# Shaping a minibinder for a Trichomonas vaginalis protein

The target is a bacteriophage T5 Orf172 DNA-binding domain-containing protein from Trichomonas vaginalis.

Target sequence: MISVRFYGTTAYLIDKSLIPIILLWIDPVVGYNFITYGSFDSERCSEGLLYIVQKPKDFNTKRYKIGRTYNITQRYDSTVNRVKVVFVNDMRAAETELLEKFEKMYGAPIKGKETFEVDEIDKAIKLFDEVAEKYM

Starting minibinder, 93 residues: QNLFDPGDEEGRDYAIFALHLAKRKAKLRRQAAKEGPMSEKERRLNLDFAEKAIALADRMIELAERQEEPDEEDIALMRDTKAEAEKLKAELQ

This is the structural model for those sequences.
Amino acid sequence: MISVRFYGTTAYLIDKSLIPIILLWIDPVVGYNFITYGSFDSERCSEGLLYIVQKPKDFNTKRYKIGRTYNITQRYDSTVNRVKVVFVNDMRAAETELLEKFEKMYGAPIKGKETFEVDEIDKAIKLFDEVAEKYM
Amino acid sequence: QNLFDPGDEEGRDYAIFALHLAKRKAKLRRQAAKEGPMSEKERRLNLDFAEKAIALADRMIELAERQEEPDEEDIALMRDTKAEAEKLKAELQ
Repeated sequence: MISVRFYGTTAYLIDKSLIPIILLWIDPVVGYNFITYGSFDSERCSEGLLYIVQKPKDFNTKRYKIGRTYNITQRYDSTVNRVKVVFVNDMRAAETELLEKFEKMYGAPIKGKETFEVDEIDKAIKLFDEVAEKYM
Repeated sequence: QNLFDPGDEEGRDYAIFALHLAKRKAKLRRQAAKEGPMSEKERRLNLDFAEKAIALADRMIELAERQEEPDEEDIALMRDTKAEAEKLKAELQ
């Protein structure tokens, strides 16, 4: 949430023509929405972390979980093997594409939507990286 | 050239939002950086982001300090954003 300030004597003079450039500079999704629609949802965060983890119950198996979070240390404690964690600018879009490609590669997920049986984890990491790079 | 007018709350609000966003993204990028090997592309993107966030914060601090009554909360945000981005940059070395 961004507060509107009413101190009439305080101003930070930035040329209005630079606002779209500054926004694109910091976040291409926010900048695109501002240029296209003249606004953006300041209360909705699109950025986050994309991950592959393995929970202790799945150690020494081929089962891995993929997902998104805005805080990996709060989501998973140190007992969880955090195989890969990457920053992305749009974690919902990134997770949607990641889940689609994992399902295509490894078949239907186990136990809901996010756990997959992965034959070779190095290949899964490569696929993960290819998806994440689109959103980095 | 330079700045939204004192009465242009929309432009000021967007600049302040960009600082909040930059700080949040710097914190997330730092979490990812601590979680193992980083590709050279990811490293370059993190460094590029950090340098842009520092530059934005530095420019806004410079402009705010020329005001007769600078908003202390805004300056604190500018400094916090810069500090977070500098920590990210240091951790990329």

The binder's first helix lies across the target, running from a hydrophobic patch (Ile19, Phe34, Phe40), past the acidic Asp27 and Glu47, to strands bearing Leu49, Val85 and Phe87. Its second helix meets target Ile22, Trp25 and Met136.

Every verdict on binding here comes from a predicted score for the interface, and the structures are likewise computed, not measured. In each round a script edits the reference, meaning the best design so far.

## Along the first helix

Round 1 tries Leu28Tyr + Arg29Lys. Binder Leu28 nestles among target Glu47, Gly48, Leu49, Tyr70 and Phe87, while its neighbour Arg29 leans on that same Phe87. The pair is predicted to impair binding severely, and the binder can no longer be placed reliably. Tyrosine may be too bulky for the space leucine fills, though either edit could be responsible.

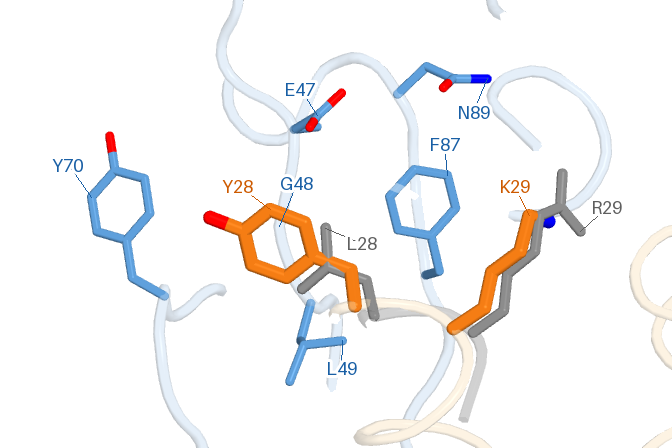
Leu28Tyr + Arg29Lys, with old side chains in gray, new ones in orange, and target residues including Leu49, Tyr70 and Phe87 in blue. Throughout, dashed lines are the polar contacts of just the one model drawn; the text goes by what most predictions agree on, which may be fewer bonds.

Round 2 makes a single edit, Glu35Lys. At the end of the first helix, Glu35 touches target Ile72 and Val85 and forms a salt bridge with target Arg82. By the score, the variant is far inferior. No dependable complex emerges, probably because reversing the charge turns an attraction to Arg82 into repulsion.

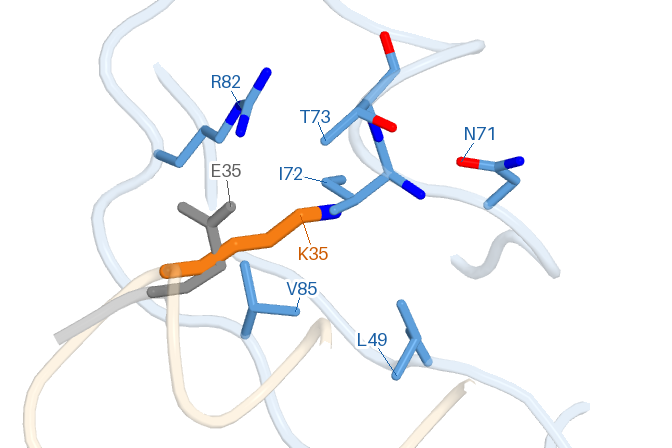
Glu35Lys laid onto the reference pose, near target Ile72, Arg82 and Val85.

In round 3, Tyr14Leu + Phe17Ile replaces two aromatic rings. Binder Tyr14 covers target Ile19, Phe34 and Phe40, and binder Phe17 meets target Phe40 and Ser42. Predicted binding is essentially unchanged, and the reference stays. Leu14 still reaches Ile19 and Phe34, and Ile17 keeps Phe40. This suggests that the patch needs hydrophobic cover more than it needs rings at these positions.

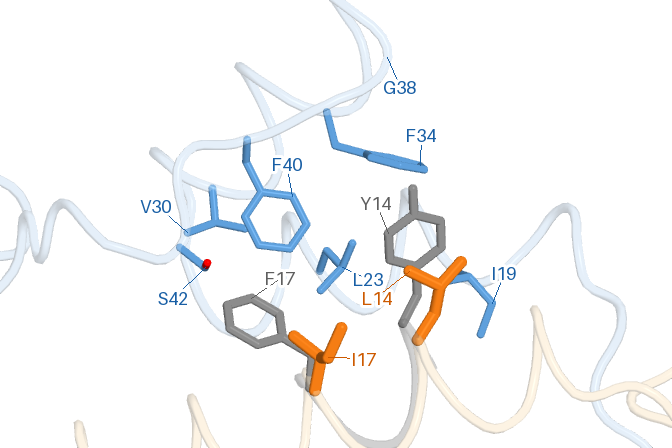
Tyr14Leu + Phe17Ile beside target Ile19, Phe34, Phe40 and Ser42.

Round 4 brings Ala22Gly + Arg24Gln. Binder Ala22 rests on target Ile26, while Arg24 lies against target Cys45 and pairs its charge with target Glu47. The result is inferior by the score. The binder shifts, Gly22 only grazes Ile26, and Gln24 offers Glu47 a hydrogen bond in place of the salt bridge. Lost packing, lost charge and glycine's tendency to loosen helices could all contribute.

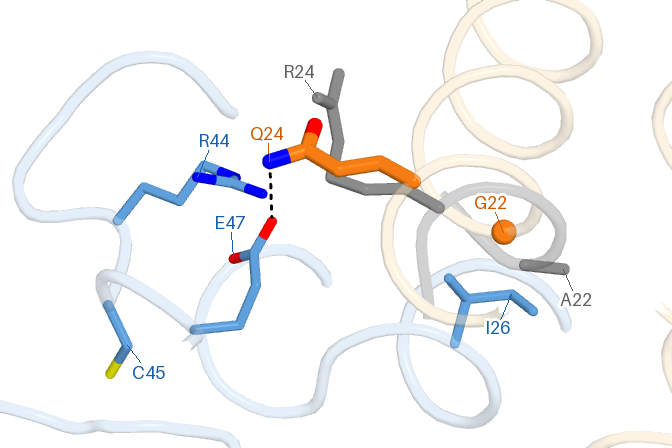
Ala22Gly + Arg24Gln with target Ile26, Cys45 and Glu47.

Round 5 combines Leu3Ile + Arg24Lys. Leu3, in the binder's opening loop, just brushes target Asp15, and Arg24 is again the partner of target Cys45 and Glu47. These edits are predicted to impair binding, and they leave the binder's placement uncertain. Lysine keeps the positive charge, so arginine's reach and broad hydrogen-bonding tip may matter, although Arg24 has not been edited alone.

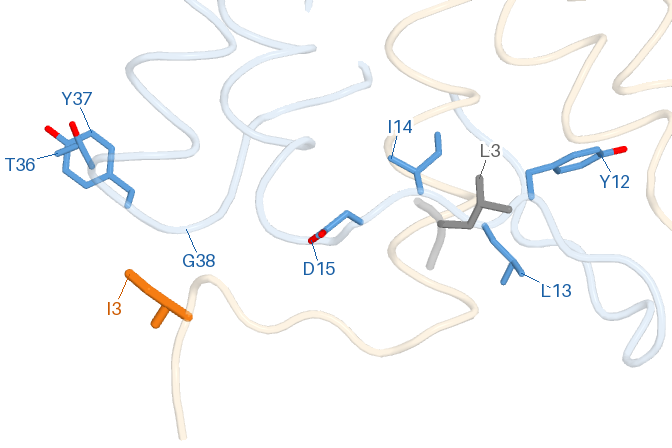
Leu3Ile superimposed on the reference pose, near target Tyr12, Asp15 and Tyr37.

Round 6 tests Leu28Glu + Glu69Arg. Binder Leu28 occupies the niche by target Leu49, Tyr70 and Phe87, whereas Glu69 sits in a binder loop with no lasting target contact. Predicted binding suffers badly, and no credible pose results. The likely cost is burying a carboxylate among nonpolar groups. Taken with round 1, this hints that the niche prefers a medium-sized hydrophobic side chain.

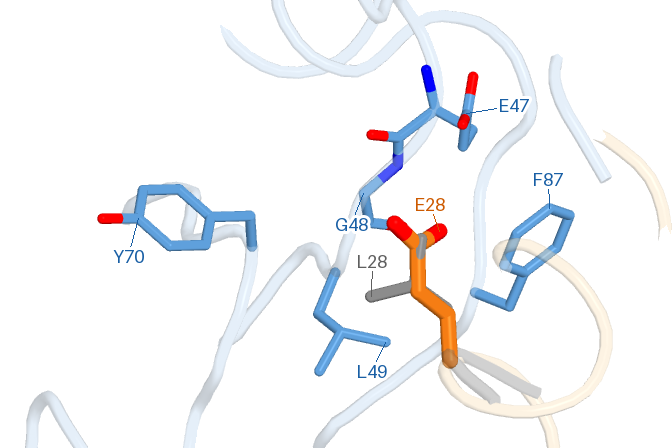
Leu28Glu laid onto the reference pose, among target Glu47, Leu49, Tyr70 and Phe87.

For round 7 the edits are Arg29Asn + Glu73Ile. Binder Arg29 lies against target Phe87, and Glu73, on the third helix, has no regular partner on the target. The variant scores as far inferior, with a complex too uncertain to read. Asparagine may be too short to cover the ring as arginine does, but an effect of Ile73 on the binder's fold is also possible.

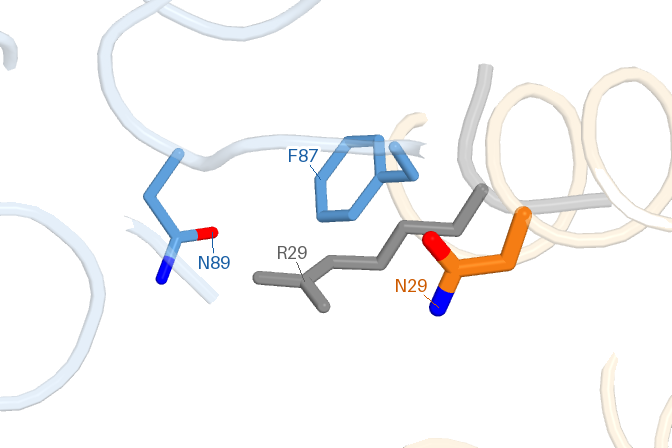
Arg29Asn next to target Phe87 and Asn89.

## The second helix and the opening loop

Round 8 introduces Asp13Leu + Glu42Lys. Binder Asp13 makes no consistent contact, and Glu42, early in the second helix, touches target Met136. Together the edits are predicted to impair binding. Leu13 finds no partner, while Lys42 keeps Met136 and forms a salt bridge with target Asp129, but also approaches the positive target Lys84. The pose moves, and binder Asp8 loses its salt bridge to target Lys16. Repulsion and displacement may outweigh the new charge pair.

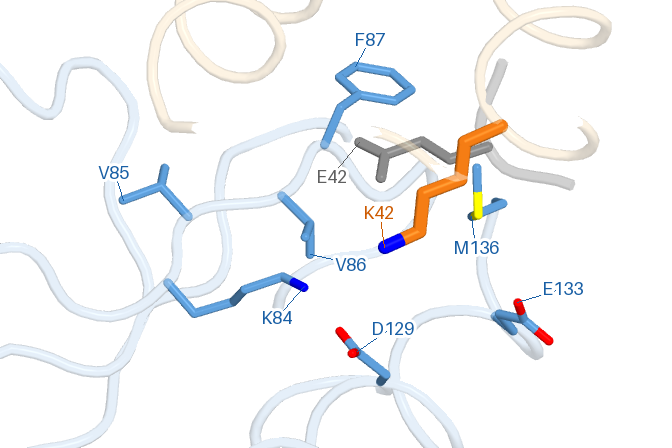
Glu42Lys amid target Lys84, Asp129 and Met136.

Round 9 pairs Phe4Leu + Glu42Asp. In the reference, binder Phe4 contacts target Tyr12, and Glu42 contacts target Met136. By the score, this design is inferior. Asp42 holds on to Met136, but Leu4 merely skims target Lys16, and the salt bridge from binder Asp8 again disappears as the pose shifts. Removing the ring may loosen the loop, though the shorter acid could share the blame.

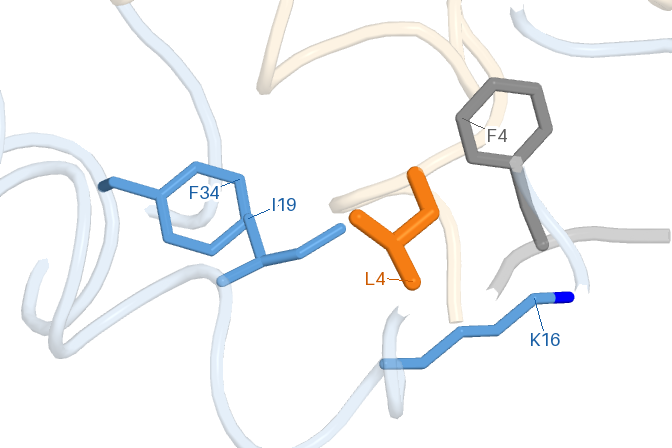
Phe4Leu near target Lys16, Ile19 and Phe34, with the old binder laid onto the new pose.

## The middle of the site

Round 10 applies Leu3Tyr + Lys25Met. Binder Leu3 has only glancing contact with target Asp15. Binder Lys25 forms a salt bridge with target Asp27, hydrogen-bonds to Asn89 and the Ile26 backbone, and lies against Glu47 and Phe87. The edits are predicted to impair binding greatly, and no trustworthy pose remains. Methionine has a similar shape to lysine but lacks the charged amino group, a plausible cause.

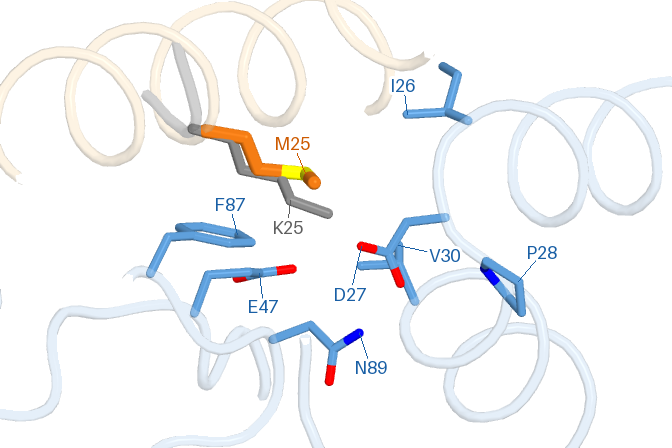
Lys25Met with target Ile26, Asp27, Glu47 and Asn89.

Round 11 changes the same residue alone, with Lys25Gln replacing the partner of target Ile26, Asp27 and Asn89. This variant is far inferior by the score and has no well-defined position on the target. Here the loss belongs to binder position 25. Since glutamine can donate hydrogen bonds, the site appears to need lysine's charge, its reach, or both.

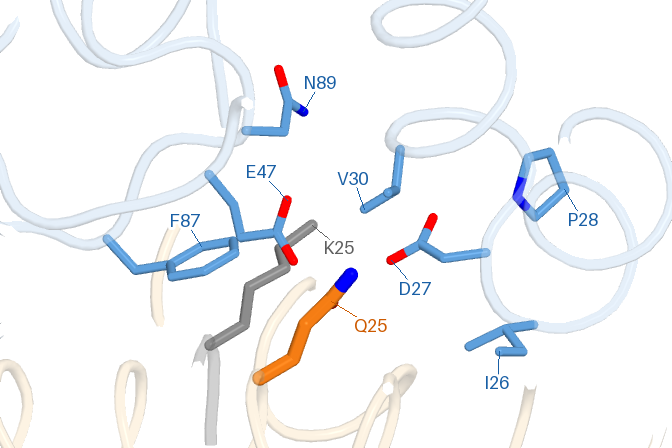
Lys25Gln facing target Ile26, Asp27 and Asn89.

## The two flanks of the site

Round 12 tries Ala15Gln, on the first helix, where the small alanine hardly reaches target Ile14. The edit is predicted to improve binding and enters the reference. Gln15 lies along target Leu13 and Ile14 and hydrogen-bonds to the Ile14 backbone. The pose adjusts, and binder Pro6 gains a backbone hydrogen bond to target Lys16. Glutamine seems to span a gap, with its stem supplying packing and its amide satisfying an exposed backbone group.

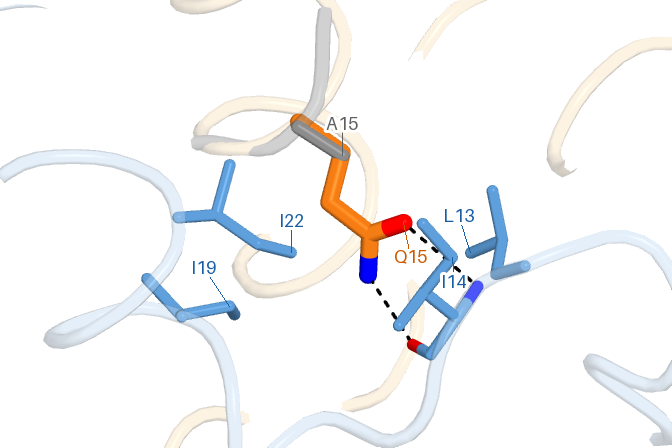
Ala15Gln beside target Leu13, Ile14 and Ile19.

Round 13 tests Phe17Leu + Gln31Glu. Binder Phe17 sits on target Phe40 and Ser42. Binder Gln31 touches target Leu49 and hydrogen-bonds to Asn71 and the Ile72 backbone. Against the new reference, the pair is far inferior by the score. Leu17 retains only a faint contact with target Leu23, and Glu31 keeps the backbone bond but loses the one to Asn71. Either loss could matter. Isoleucine at binder position 17 kept Phe40 in round 3, so holding that contact may count for more than having a ring.

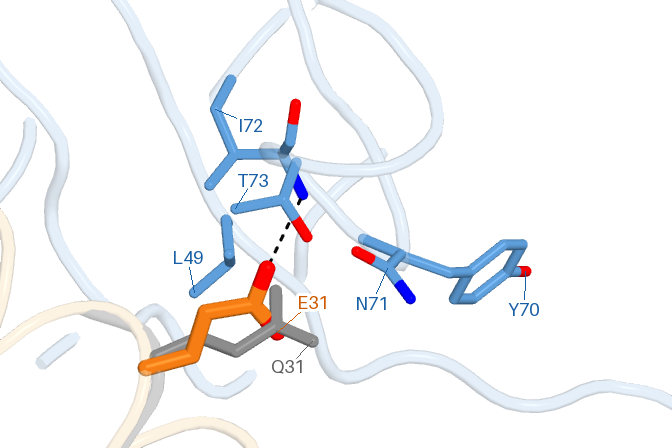
Gln31Glu with target Leu49, Asn71 and Ile72.

In round 14 the edits are Pro6Phe + Glu42Ala. Binder Pro6 contributes its backbone hydrogen bond to target Lys16, and Glu42 now touches target Val86 and Met136. The design is superior by the score, so both edits carry forward. Phe6 preserves the backbone bond and settles against target Lys16, Ile19 and Phe34, while Ala42 still meets Met136. Fuller cover of the hydrophobic patch is an appealing explanation, but removing an acid near target Asp129 and Glu133 might also help.

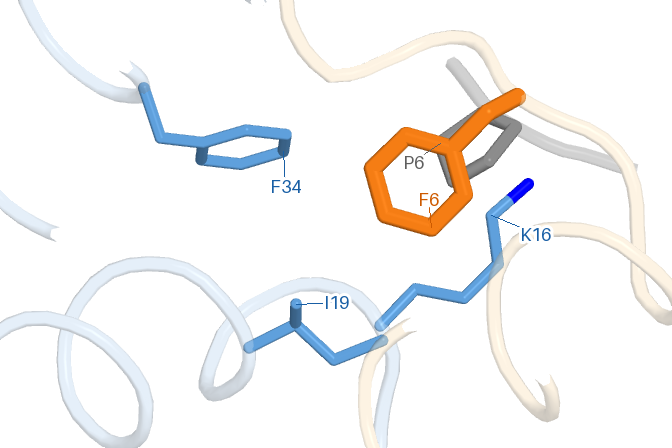
Pro6Phe alongside target Lys16, Ile19 and Phe34.

## The target's strands

Round 15 makes the edit Ala32Val, where the binder's alanine sits against target Val85, Val86 and Phe87. It is predicted to impair binding sharply. Val32 touches the same residues, so its own contacts do not explain the drop. Elsewhere, binder Arg24, Glu35 and Lys41 lose packing against target Cys45, Arg82 and Glu133, respectively. Perhaps the branched side chain wedges the surfaces apart.

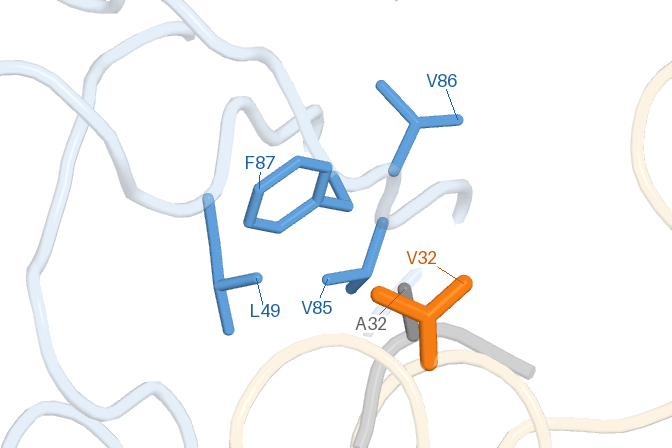
Ala32Val against target Val85, Val86 and Phe87.

Round 16 tries Ala32Val + Gly36Phe. The reference still has Ala32 on target Val85, Val86 and Phe87, while Gly36, in the loop after the first helix, makes no stable contact. This combination is predicted to improve binding and becomes the reference. Phe36 reaches target Ile72, Arg82 and Val85, and Val32 now meets target Leu49 and Val86.

Comparison with round 15 credits the turnaround to Phe36, whose ring probably adds an anchor and may let valine sit differently. Whether Phe36 would do as well alongside the original alanine is untested.

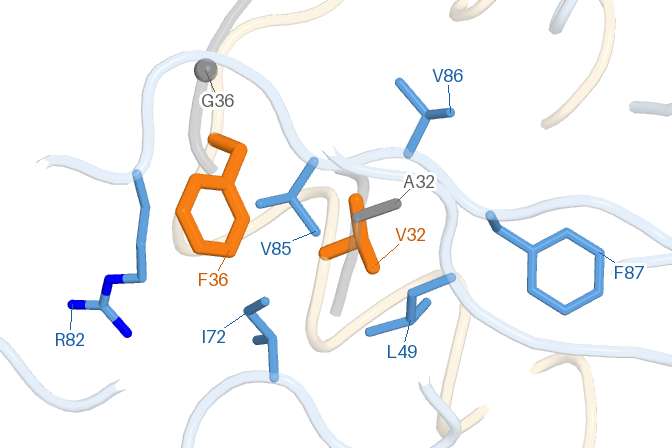
Ala32Val + Gly36Phe with target Leu49, Ile72, Arg82, Val85 and Val86.

## The middle of the second helix

Round 17 introduces Leu56Gln, at a binder leucine that rests on target Ile22. By the score it is far inferior, and the reference stands. The variant has no convincing bound arrangement. A polar amide is probably a poor match for isoleucine's hydrocarbon surface, and it may also disturb packing between the binder's own helices.

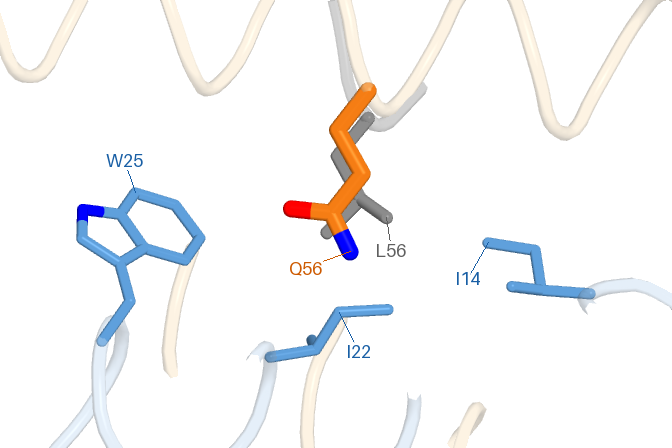
Leu56Gln overlaid on the reference pose, near target Ile14, Ile22 and Trp25.

## What this target wants

The best design is the one from round 16, carrying Pro6Phe + Ala15Gln + Ala32Val + Gly36Phe + Glu42Ala. It is far superior to the start by the score, and its interface is predicted with confidence.

Its sequence: QNLFDFGDEEGRDYQIFALHLAKRKAKLRRQVAKEFPMSEKARRLNLDFAEKAIALADRMIELAERQEEPDEEDIALMRDTKAEAEKLKAELQ

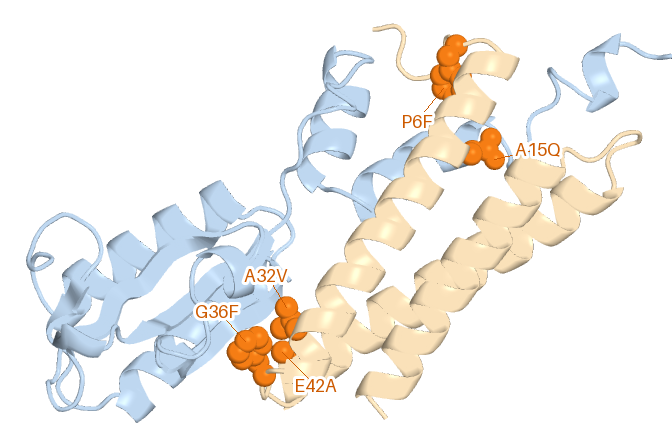
The whole final complex, with the target in pale blue, the binder in pale orange, and side chains that differ from the start as orange spheres.

The predictions favor a binder that keeps Lys25 for target Asp27 and Asn89, and a hydrophobic Leu56 for target Ile22. Single edits support both, and also argue against a positive charge at binder position 35, near target Arg82. Paired edits suggest, less firmly, keeping binder Leu28 in its nonpolar niche, Arg24 opposite target Glu47, Arg29 over target Phe87, and the binder's Phe4, Ala22 and Gln31.

The predicted gains come at the edges. They favor binder Gln15 reaching the backbone of target Ile14, an aromatic ring at position 36 over target Ile72 and Val85, and Phe6 on the hydrophobic patch together with a small, neutral residue at position 42. Binder positions 14 and 17 tolerate aliphatic side chains, apparently as long as the patch stays covered. What the predictions discourage is neutralizing the central lysine, putting polar groups in place of the leucines at 28 and 56, and enlarging Ala32 to valine without Phe36 beside it.